# Side-chain preferences of an antibody Fv designed against an ArnR1-like protein

The starting design was an antibody Fv set against the helices and strands of an ArnR1-like winged helix-turn-helix domain-containing protein from Thermoproteota. Every structure and binding outcome described here was computed rather than measured.

Target sequence: MDGMPSRRRSRARIVYEILSTLSREGSMPPTRLSYVARMPYDRFAPLLEQLAEKGLVEMYEENGRRRVRITREGLKALRELSAALQVLQKLGLDEY

Starting design: VH: QVQLQESGPGLVKPSQTLSLTCSFSGFSVPLENMSVGWIRQPSGKGLEWLAYINSFESKSYNPSLKSRLTISKDTSKNQVSLKITSVTAADTAVYFCARITVMYFYYWGQGTLVTVSS VL: DIQMTQSTSSLSASVGDRVTITCRASQRIDNYLAWYQQKPGKAVKLLIYYASHLRSGVPSRFSGSGSGTDYTLTISSLQQEDFATYFCQQGYGNSLTFGQGTKLEIK

In silico complex, binder last:
Amino acid sequence: MDGMPSRRRSRARIVYEILSTLSREGSMPPTRLSYVARMPYDRFAPLLEQLAEKGLVEMYEENGRRRVRITREGLKALRELSAALQVLQKLGLDEY
Amino acid sequence: QVQLQESGPGLVKPSQTLSLTCSFSGFSVPLENMSVGWIRQPSGKGLEWLAYINSFESKSYNPSLKSRLTISKDTSKNQVSLKITSVTAADTAVYFCARITVMYFYYWGQGTLVTVSS
Amino acid sequence: DIQMTQSTSSLSASVGDRVTITCRASQRIDNYLAWYQQKPGKAVKLLIYYASHLRSGVPSRFSGSGSGTDYTLTISSLQQEDFATYFCQQGYGNSLTFGQGTKLEIK
Repeated sequence: MDGMPSRRRSRARIVYEILSTLSREGSMPPTRLSYVARMPYDRFAPLLEQLAEKGLVEMYEENGRRRVRITREGLKALRELSAALQVLQKLGLDEY
Repeated sequence: QVQLQESGPGLVKPSQTLSLTCSFSGFSVPLENMSVGWIRQPSGKGLEWLAYINSFESKSYNPSLKSRLTISKDTSKNQVSLKITSVTAADTAVYFCARITVMYFYYWGQGTLVTVSS
Repeated sequence: DIQMTQSTSSLSASVGDRVTITCRASQRIDNYLAWYQQKPGKAVKLLIYYASHLRSGVPSRFSGSGSGTDYTLTISSLQQEDFATYFCQQGYGNSLTFGQGTKLEIK
């Protein structure tokens, strides 16, 4: 519990954290990314599939290992999502 | 609403090159951000993956066929293409294109039959 | 390449039956396993991804299970529209490979 109140992060905030981390790191294994999302992998797998279906991330193979990276569309979505979350915070509508 | 549509020659003579195209409509994601693959199925037989091309245009090929396969993406035409060189009767099959998400074939075309015959 | 084996090529069942279809990988695939349904004249449908997750819009009578090398697709109460051929596919390796298929026929 990293100082989170009893309320849960919004799905928008979780997606922002995933895309933001991938943008900084370039890529990472999907199991490590599930730790970024603070989800057990079984719960994380549908979210990862949804992000890939929307074209925001892509899984690929490197040296026999699976990795996830952010796409150009994902970087655009990250910028838009960042702006939207800042507006919500300014209006007092943010999740935590 | 979302559709993948294969287009192919129907009939190809042995030793020639088989060329296939896949066109996309109804997707909210542009082709440049898609991973796309090709699968074939000989009559009465199972499915065989041939190739895919990802959103960074990295390519992967079935190792048993790699020397004869070329996959490409033309985002200006909204198409993915597959070429198979030096065809034989063993290349007669229904050919499918499919969109890949997290290494699964999430959306499939209805397939196009290609017959290799003299 | 990772070989996928569906030991049963054809299976007969009746409407209302509980049906299981099995798939074995030649090595561990970390649950990167999908199930597909194919009917003649129709596009192939993805049913299950990551071994156990149901694709949106797929009826809840379909379920997937397994781990390591052994995976199953279960239809809890078979319906008329479920008579089809079912394929597993591994997405773990750089090569994507399918099982040979299991045809589910009316008894």

Binder residues are marked VH or VL, and numbering is sequential along each chain. CDR-H3 lay along the target helix bearing L48, E49, A52 and E53, while CDR-H2 met the target's strand residues E58 and R69. CDR-L2 and the adjoining framework covered the helical surface around target Y41 and P46, and the CDR-L3 backbone hydrogen-bonded to target R66.

## Variant 1

VH M103Q, VL Y49T and VL Y50M replaced residues that rested, respectively, on target R66, on P46 and E49, and on Y41 and A45. With these swaps made, the starting design was predicted to remain by far the better binder. The variant could not be placed reliably on the target. Losing two aromatic rings may have mattered, but no swap was isolated.

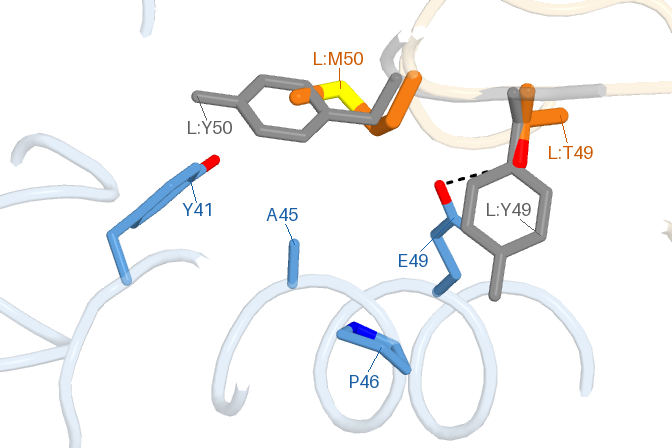
VL Y50M and VL Y49T near target Y41, A45, P46 and E49, with old side chains gray, new ones orange and target residues blue. Here and below, any dashes link polar atoms that lie close in one sampled model; a bond that most other predictions lack is treated as absent in the text.

## Variant 2

VH V29T altered a CDR-H1 valine lying against target K54 and G55. Predicted affinity declined from the running best, and the binding geometry was uncertain. Threonine has nearly the shape of valine, so the cost probably came from exchanging a methyl group for a polar hydroxyl.

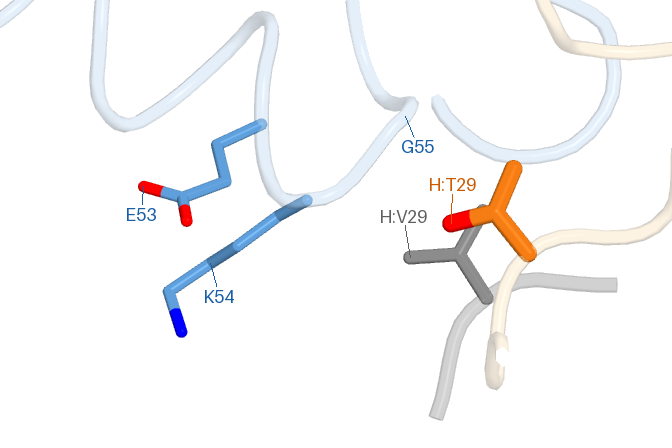
VH V29T beside target E53, K54 and G55.

## Variant 3

VH V102L lengthened a CDR-H3 side chain that touched target L48, E49 and M59. In our computational screen, it was predicted to strengthen binding greatly, and it became the running best. Leucine kept those contacts and reached target A52, apparently filling the space between helix and strand more fully. VH R99 gained a salt bridge to target E53, and VH Y106 replaced VH T101 in hydrogen-bonding to target E49.

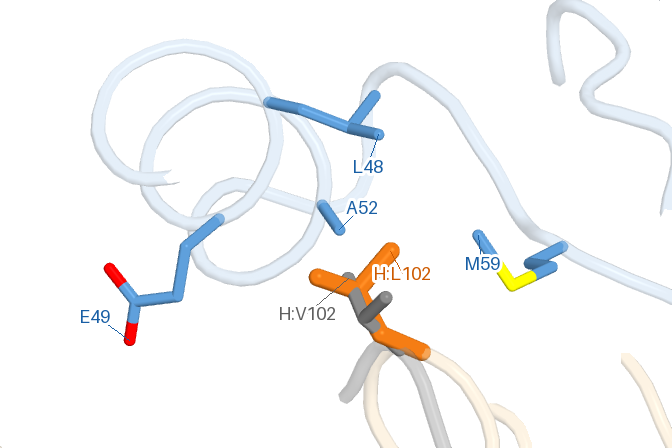
VH V102L among target L48, E49, A52 and M59.

## Variant 4

VH N54G removed a CDR-H2 side chain that leaned on target E58. With glycine in place, the Fv was expected to bind about equally well, and the swap was not kept. Glycine only grazed that glutamate, but VH F56 reached target R72 and VH S58 hydrogen-bonded to target R69, perhaps compensating.

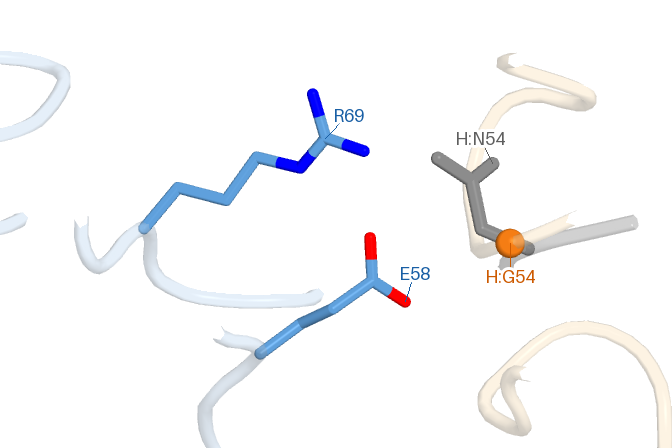
VH N54G near target E58 and R69.

## Variant 5

VL G91Q added a side chain where the CDR-L3 backbone hydrogen-bonded to target R66. The modelled consequence for complex formation was a loss, so glycine stayed. The backbone bond survived, and the contacts did not explain the decline.

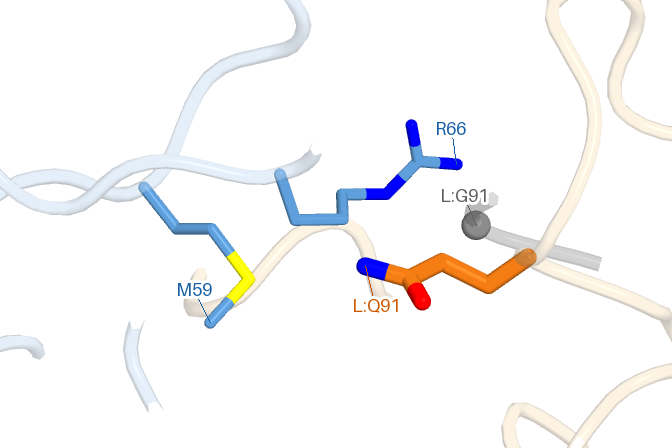
VL G91Q beside target M59 and R66.

## Variant 6

VH L102F exchanged the leucine contacting target L48, E49, A52 and M59 for phenylalanine. The running best was predicted to outperform this variant by a wide margin. No dependable bound arrangement emerged; the rigid ring was probably too bulky for a space that suited leucine.

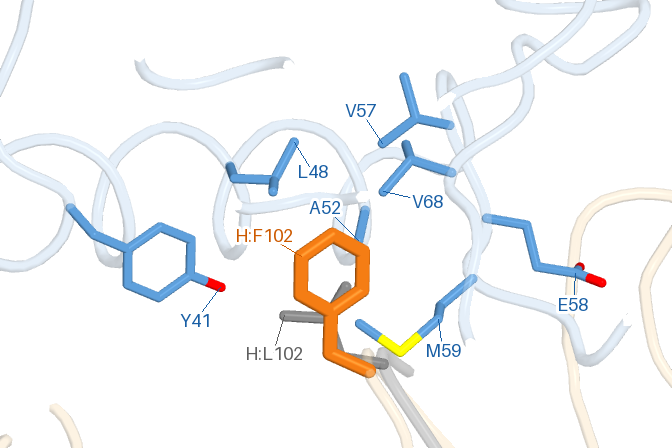
VH L102F among target residues including Y41, L48, A52 and M59.

## Variant 7

VL Y49G removed a framework tyrosine that lay against target E49. Computed affinity fell, and tyrosine was retained. Glycine made no lasting target contact, VL H53 lost its hold on target D42, and the VH R99 salt bridge disappeared. The ring may therefore have steadied the surrounding interface.

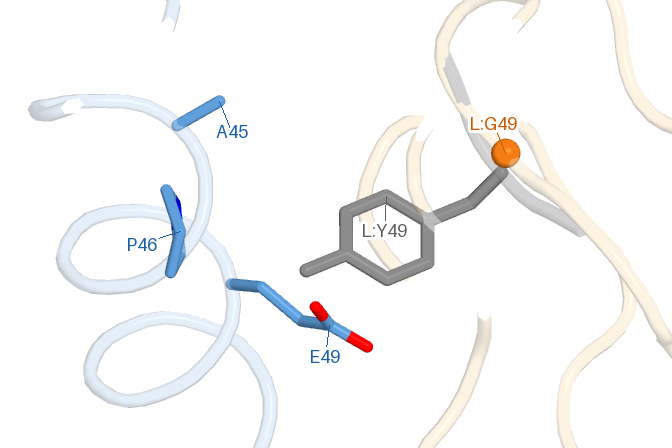
VL Y49G near target A45, P46 and E49.

## Variant 8

VH R99N, T101K and Y106H changed CDR-H3 together. The arginine had bonded to the backbone of target A52 and E53 and paired with the latter's charge, the threonine had touched target A52, and the tyrosine had hydrogen-bonded to target E49. Our screen predicted much weaker binding, and none was kept. Without a trustworthy model of the complex, no swap could be blamed, though lysine near this acidic helix evidently did not rescue the set.

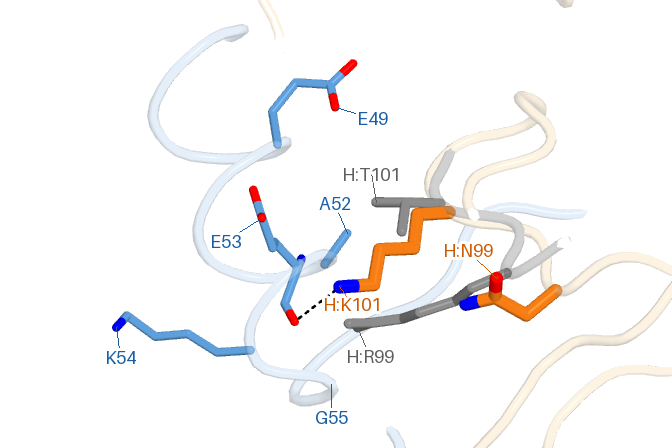
VH T101K and VH R99N near target E49, A52, E53, K54 and G55.

## Variant 9

VH V29T and L102M replaced the valine on target K54 and G55 and the leucine on target L48, E49, A52 and M59. With both in place, the Fv was expected to bind less well, and the running best stood. Methionine kept leucine's partners, while threonine hydrogen-bonded to the backbone of target E53 but left G55. VH V29T had been unfavorable alone and might explain the decline, leaving methionine's effect unresolved.

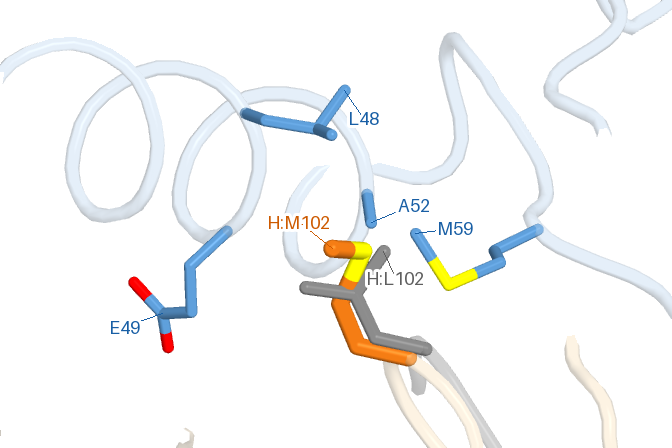
VH L102M among target L48, E49, A52 and M59.

## Variant 10

VH N33S and T101I altered an asparagine that skimmed target G55, R72 and E73 and a threonine resting on target A52. The predicted effect on complex formation was a gain, and both were carried forward. Serine settled against target E73, as did VH P30, while isoleucine covered target A52 and E53. Closer packing at either site may have outweighed the loss of the VH R99 salt bridge.

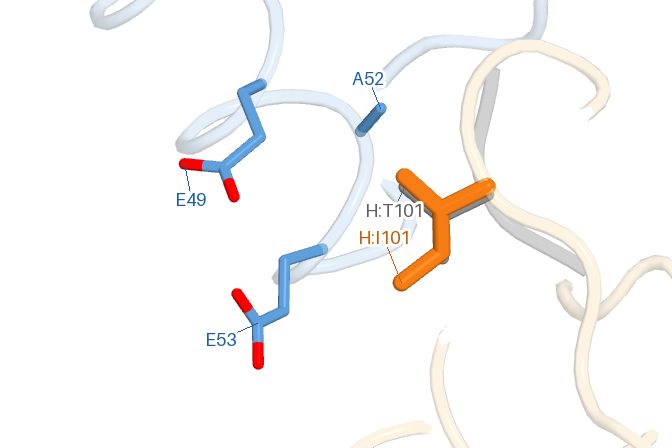
VH T101I beside target E49, A52 and E53.

## Variant 11

VH S35P, VH S58E and VL G93T came together. VH S35 had brushed target E58, VH S58 had lacked a steady partner, and VL G93 had grazed target E61. The variant was predicted to outperform the running best and replaced it. Proline pressed against target E58, the new glutamate formed a salt bridge with target R69, and threonine only brushed target E61 and R66. The VH contacts offered the likelier explanation, although no swap was tested separately.

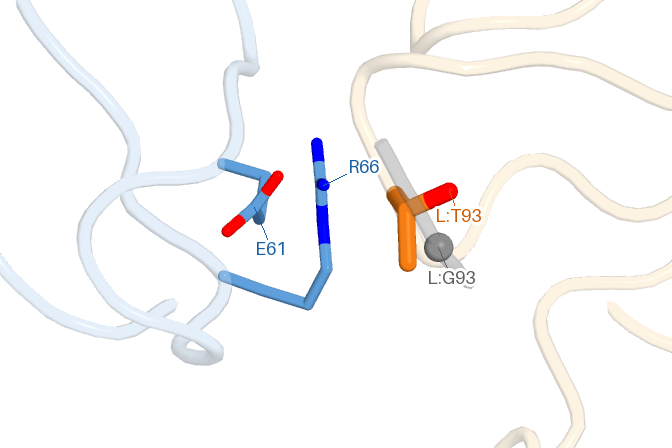
VL G93T near target E61 and R66.

## Variant 12

VH P35S, S55L and Y106F replaced the proline on target E58, a serine hydrogen-bonded to that same residue, and the tyrosine bonded to target E49. Predicted affinity declined, and the set was dropped. The restored serine scarcely reached target E58, leucine lay on target E58 and T71 without hydrogen bonds, and phenylalanine kept only the packing on target E49. Any of these losses could have contributed.

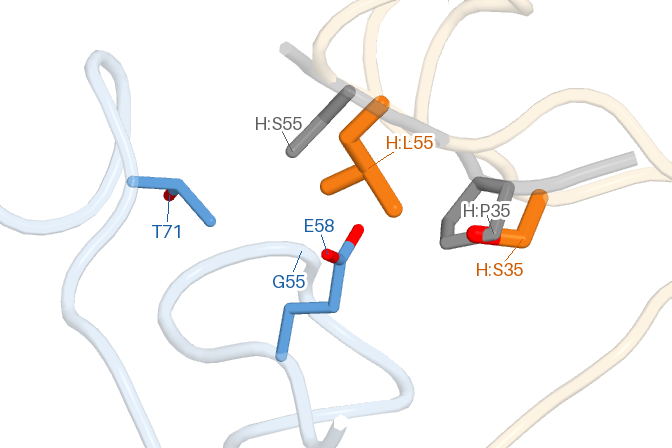
VH S55L and VH P35S near target G55, E58 and T71.

## Variant 13

VH I101L moved the branch point of a side chain covering target A52 and E53. The screen predicted essentially unchanged binding, so isoleucine stayed. Leucine covered the same residues, suggesting that either aliphatic shape suited this surface.

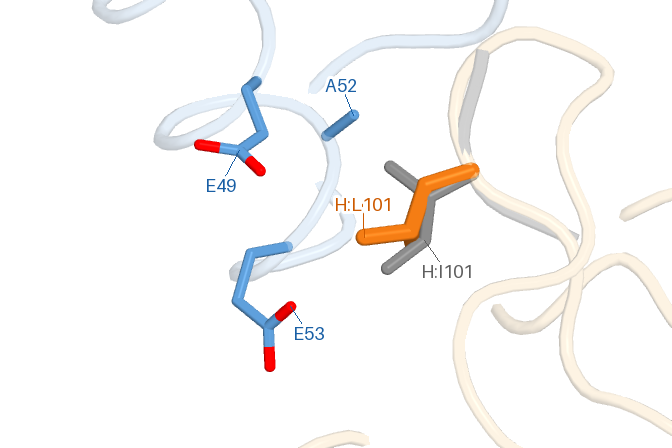
VH I101L beside target E49, A52 and E53.

## Variant 14

VH N54D and S55L changed residues hydrogen-bonded to target E58, while VL H53V replaced a histidine that bonded to the target D42 backbone and touched D42, A45 and P46. With these in place, the Fv was expected to bind far worse, and all were discarded. Aspartate paired with target R69 but sat close to the like-charged target E58. Leucine kept the backbone bond, and valine touched only target P46. Charge repulsion and lost helix contacts were plausible but inseparable causes.

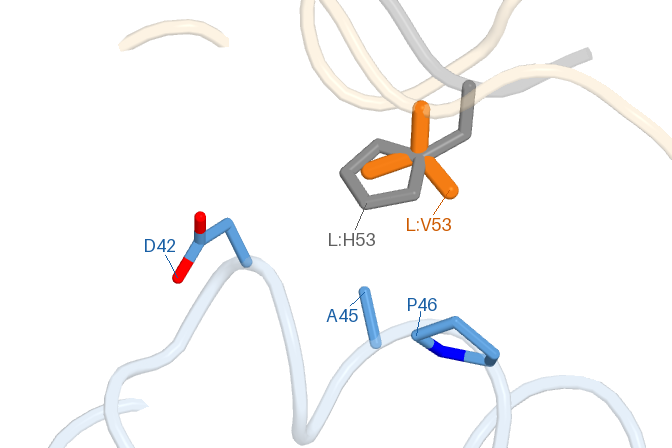
VL H53V near target D42, A45 and P46.

## Variant 15

VH S55A removed the hydroxyl from a serine that bonded to target E58 through both side chain and backbone. It made no appreciable difference to predicted complex formation, and serine was retained. The backbone bond persisted, while the side-chain bond and that from VH N54 were lost, suggesting that these two contributed little.

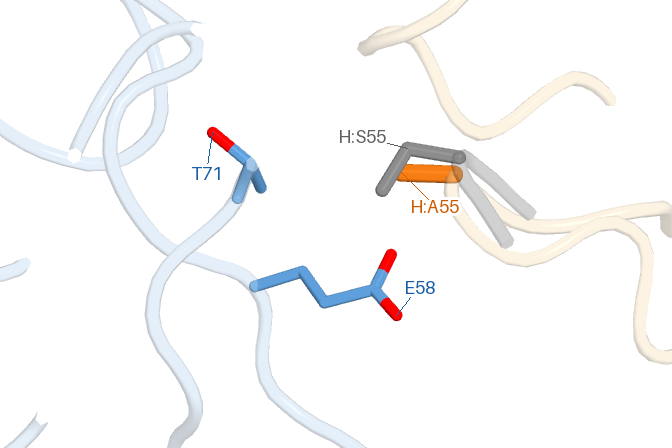
VH S55A beside target E58 and T71.

## The final design and the target's preferences

Variant 11 was the best overall, with predicted binding far stronger than at the start. It carried VH N33S, S35P, S58E, T101I and V102L, together with VL G93T.

Final design: VH: QVQLQESGPGLVKPSQTLSLTCSFSGFSVPLESMPVGWIRQPSGKGLEWLAYINSFEEKSYNPSLKSRLTISKDTSKNQVSLKITSVTAADTAVYFCARIILMYFYYWGQGTLVTVSS VL: DIQMTQSTSSLSASVGDRVTITCRASQRIDNYLAWYQQKPGKAVKLLIYYASHLRSGVPSRFSGSGSGTDYTLTISSLQQEDFATYFCQQGYTNSLTFGQGTKLEIK

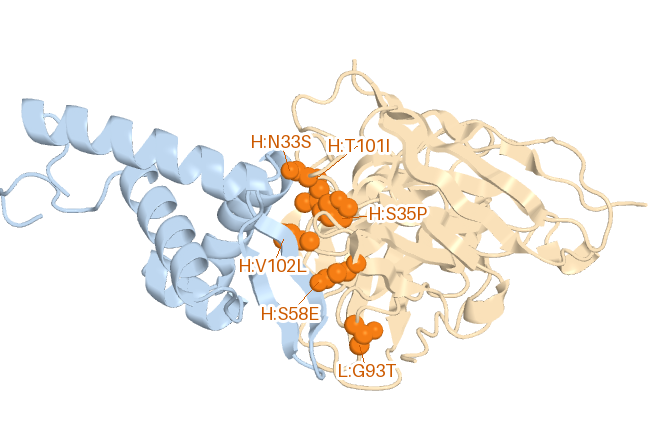
The final complex, with the target pale blue, the binder pale orange and side chains that differ from the start as orange spheres.

The predictions most clearly favored leucine at VH 102, against target L48, E49, A52 and M59; valine seemed too small and phenylalanine too large. They also favored nonpolar valine at VH 29, tyrosine at VL 49 and glycine at VL 91, and accepted isoleucine or leucine at VH 101.

Support for serine at VH 33, proline at VH 35 and an acidic VH 58 facing target R69 came only from combined swaps. The same was true of keeping VH R99, VH Y106, VL Y50 and VL H53 along the target's helices. VH 54 tolerated glycine and VH 55 alanine, whereas sets placing aspartate or leucine there fared worse. The predictions thus favored close aliphatic packing from CDR-H3, intact aromatic contacts beside it, and avoiding added bulk or negative charge where VH 54 and 55 met target E58.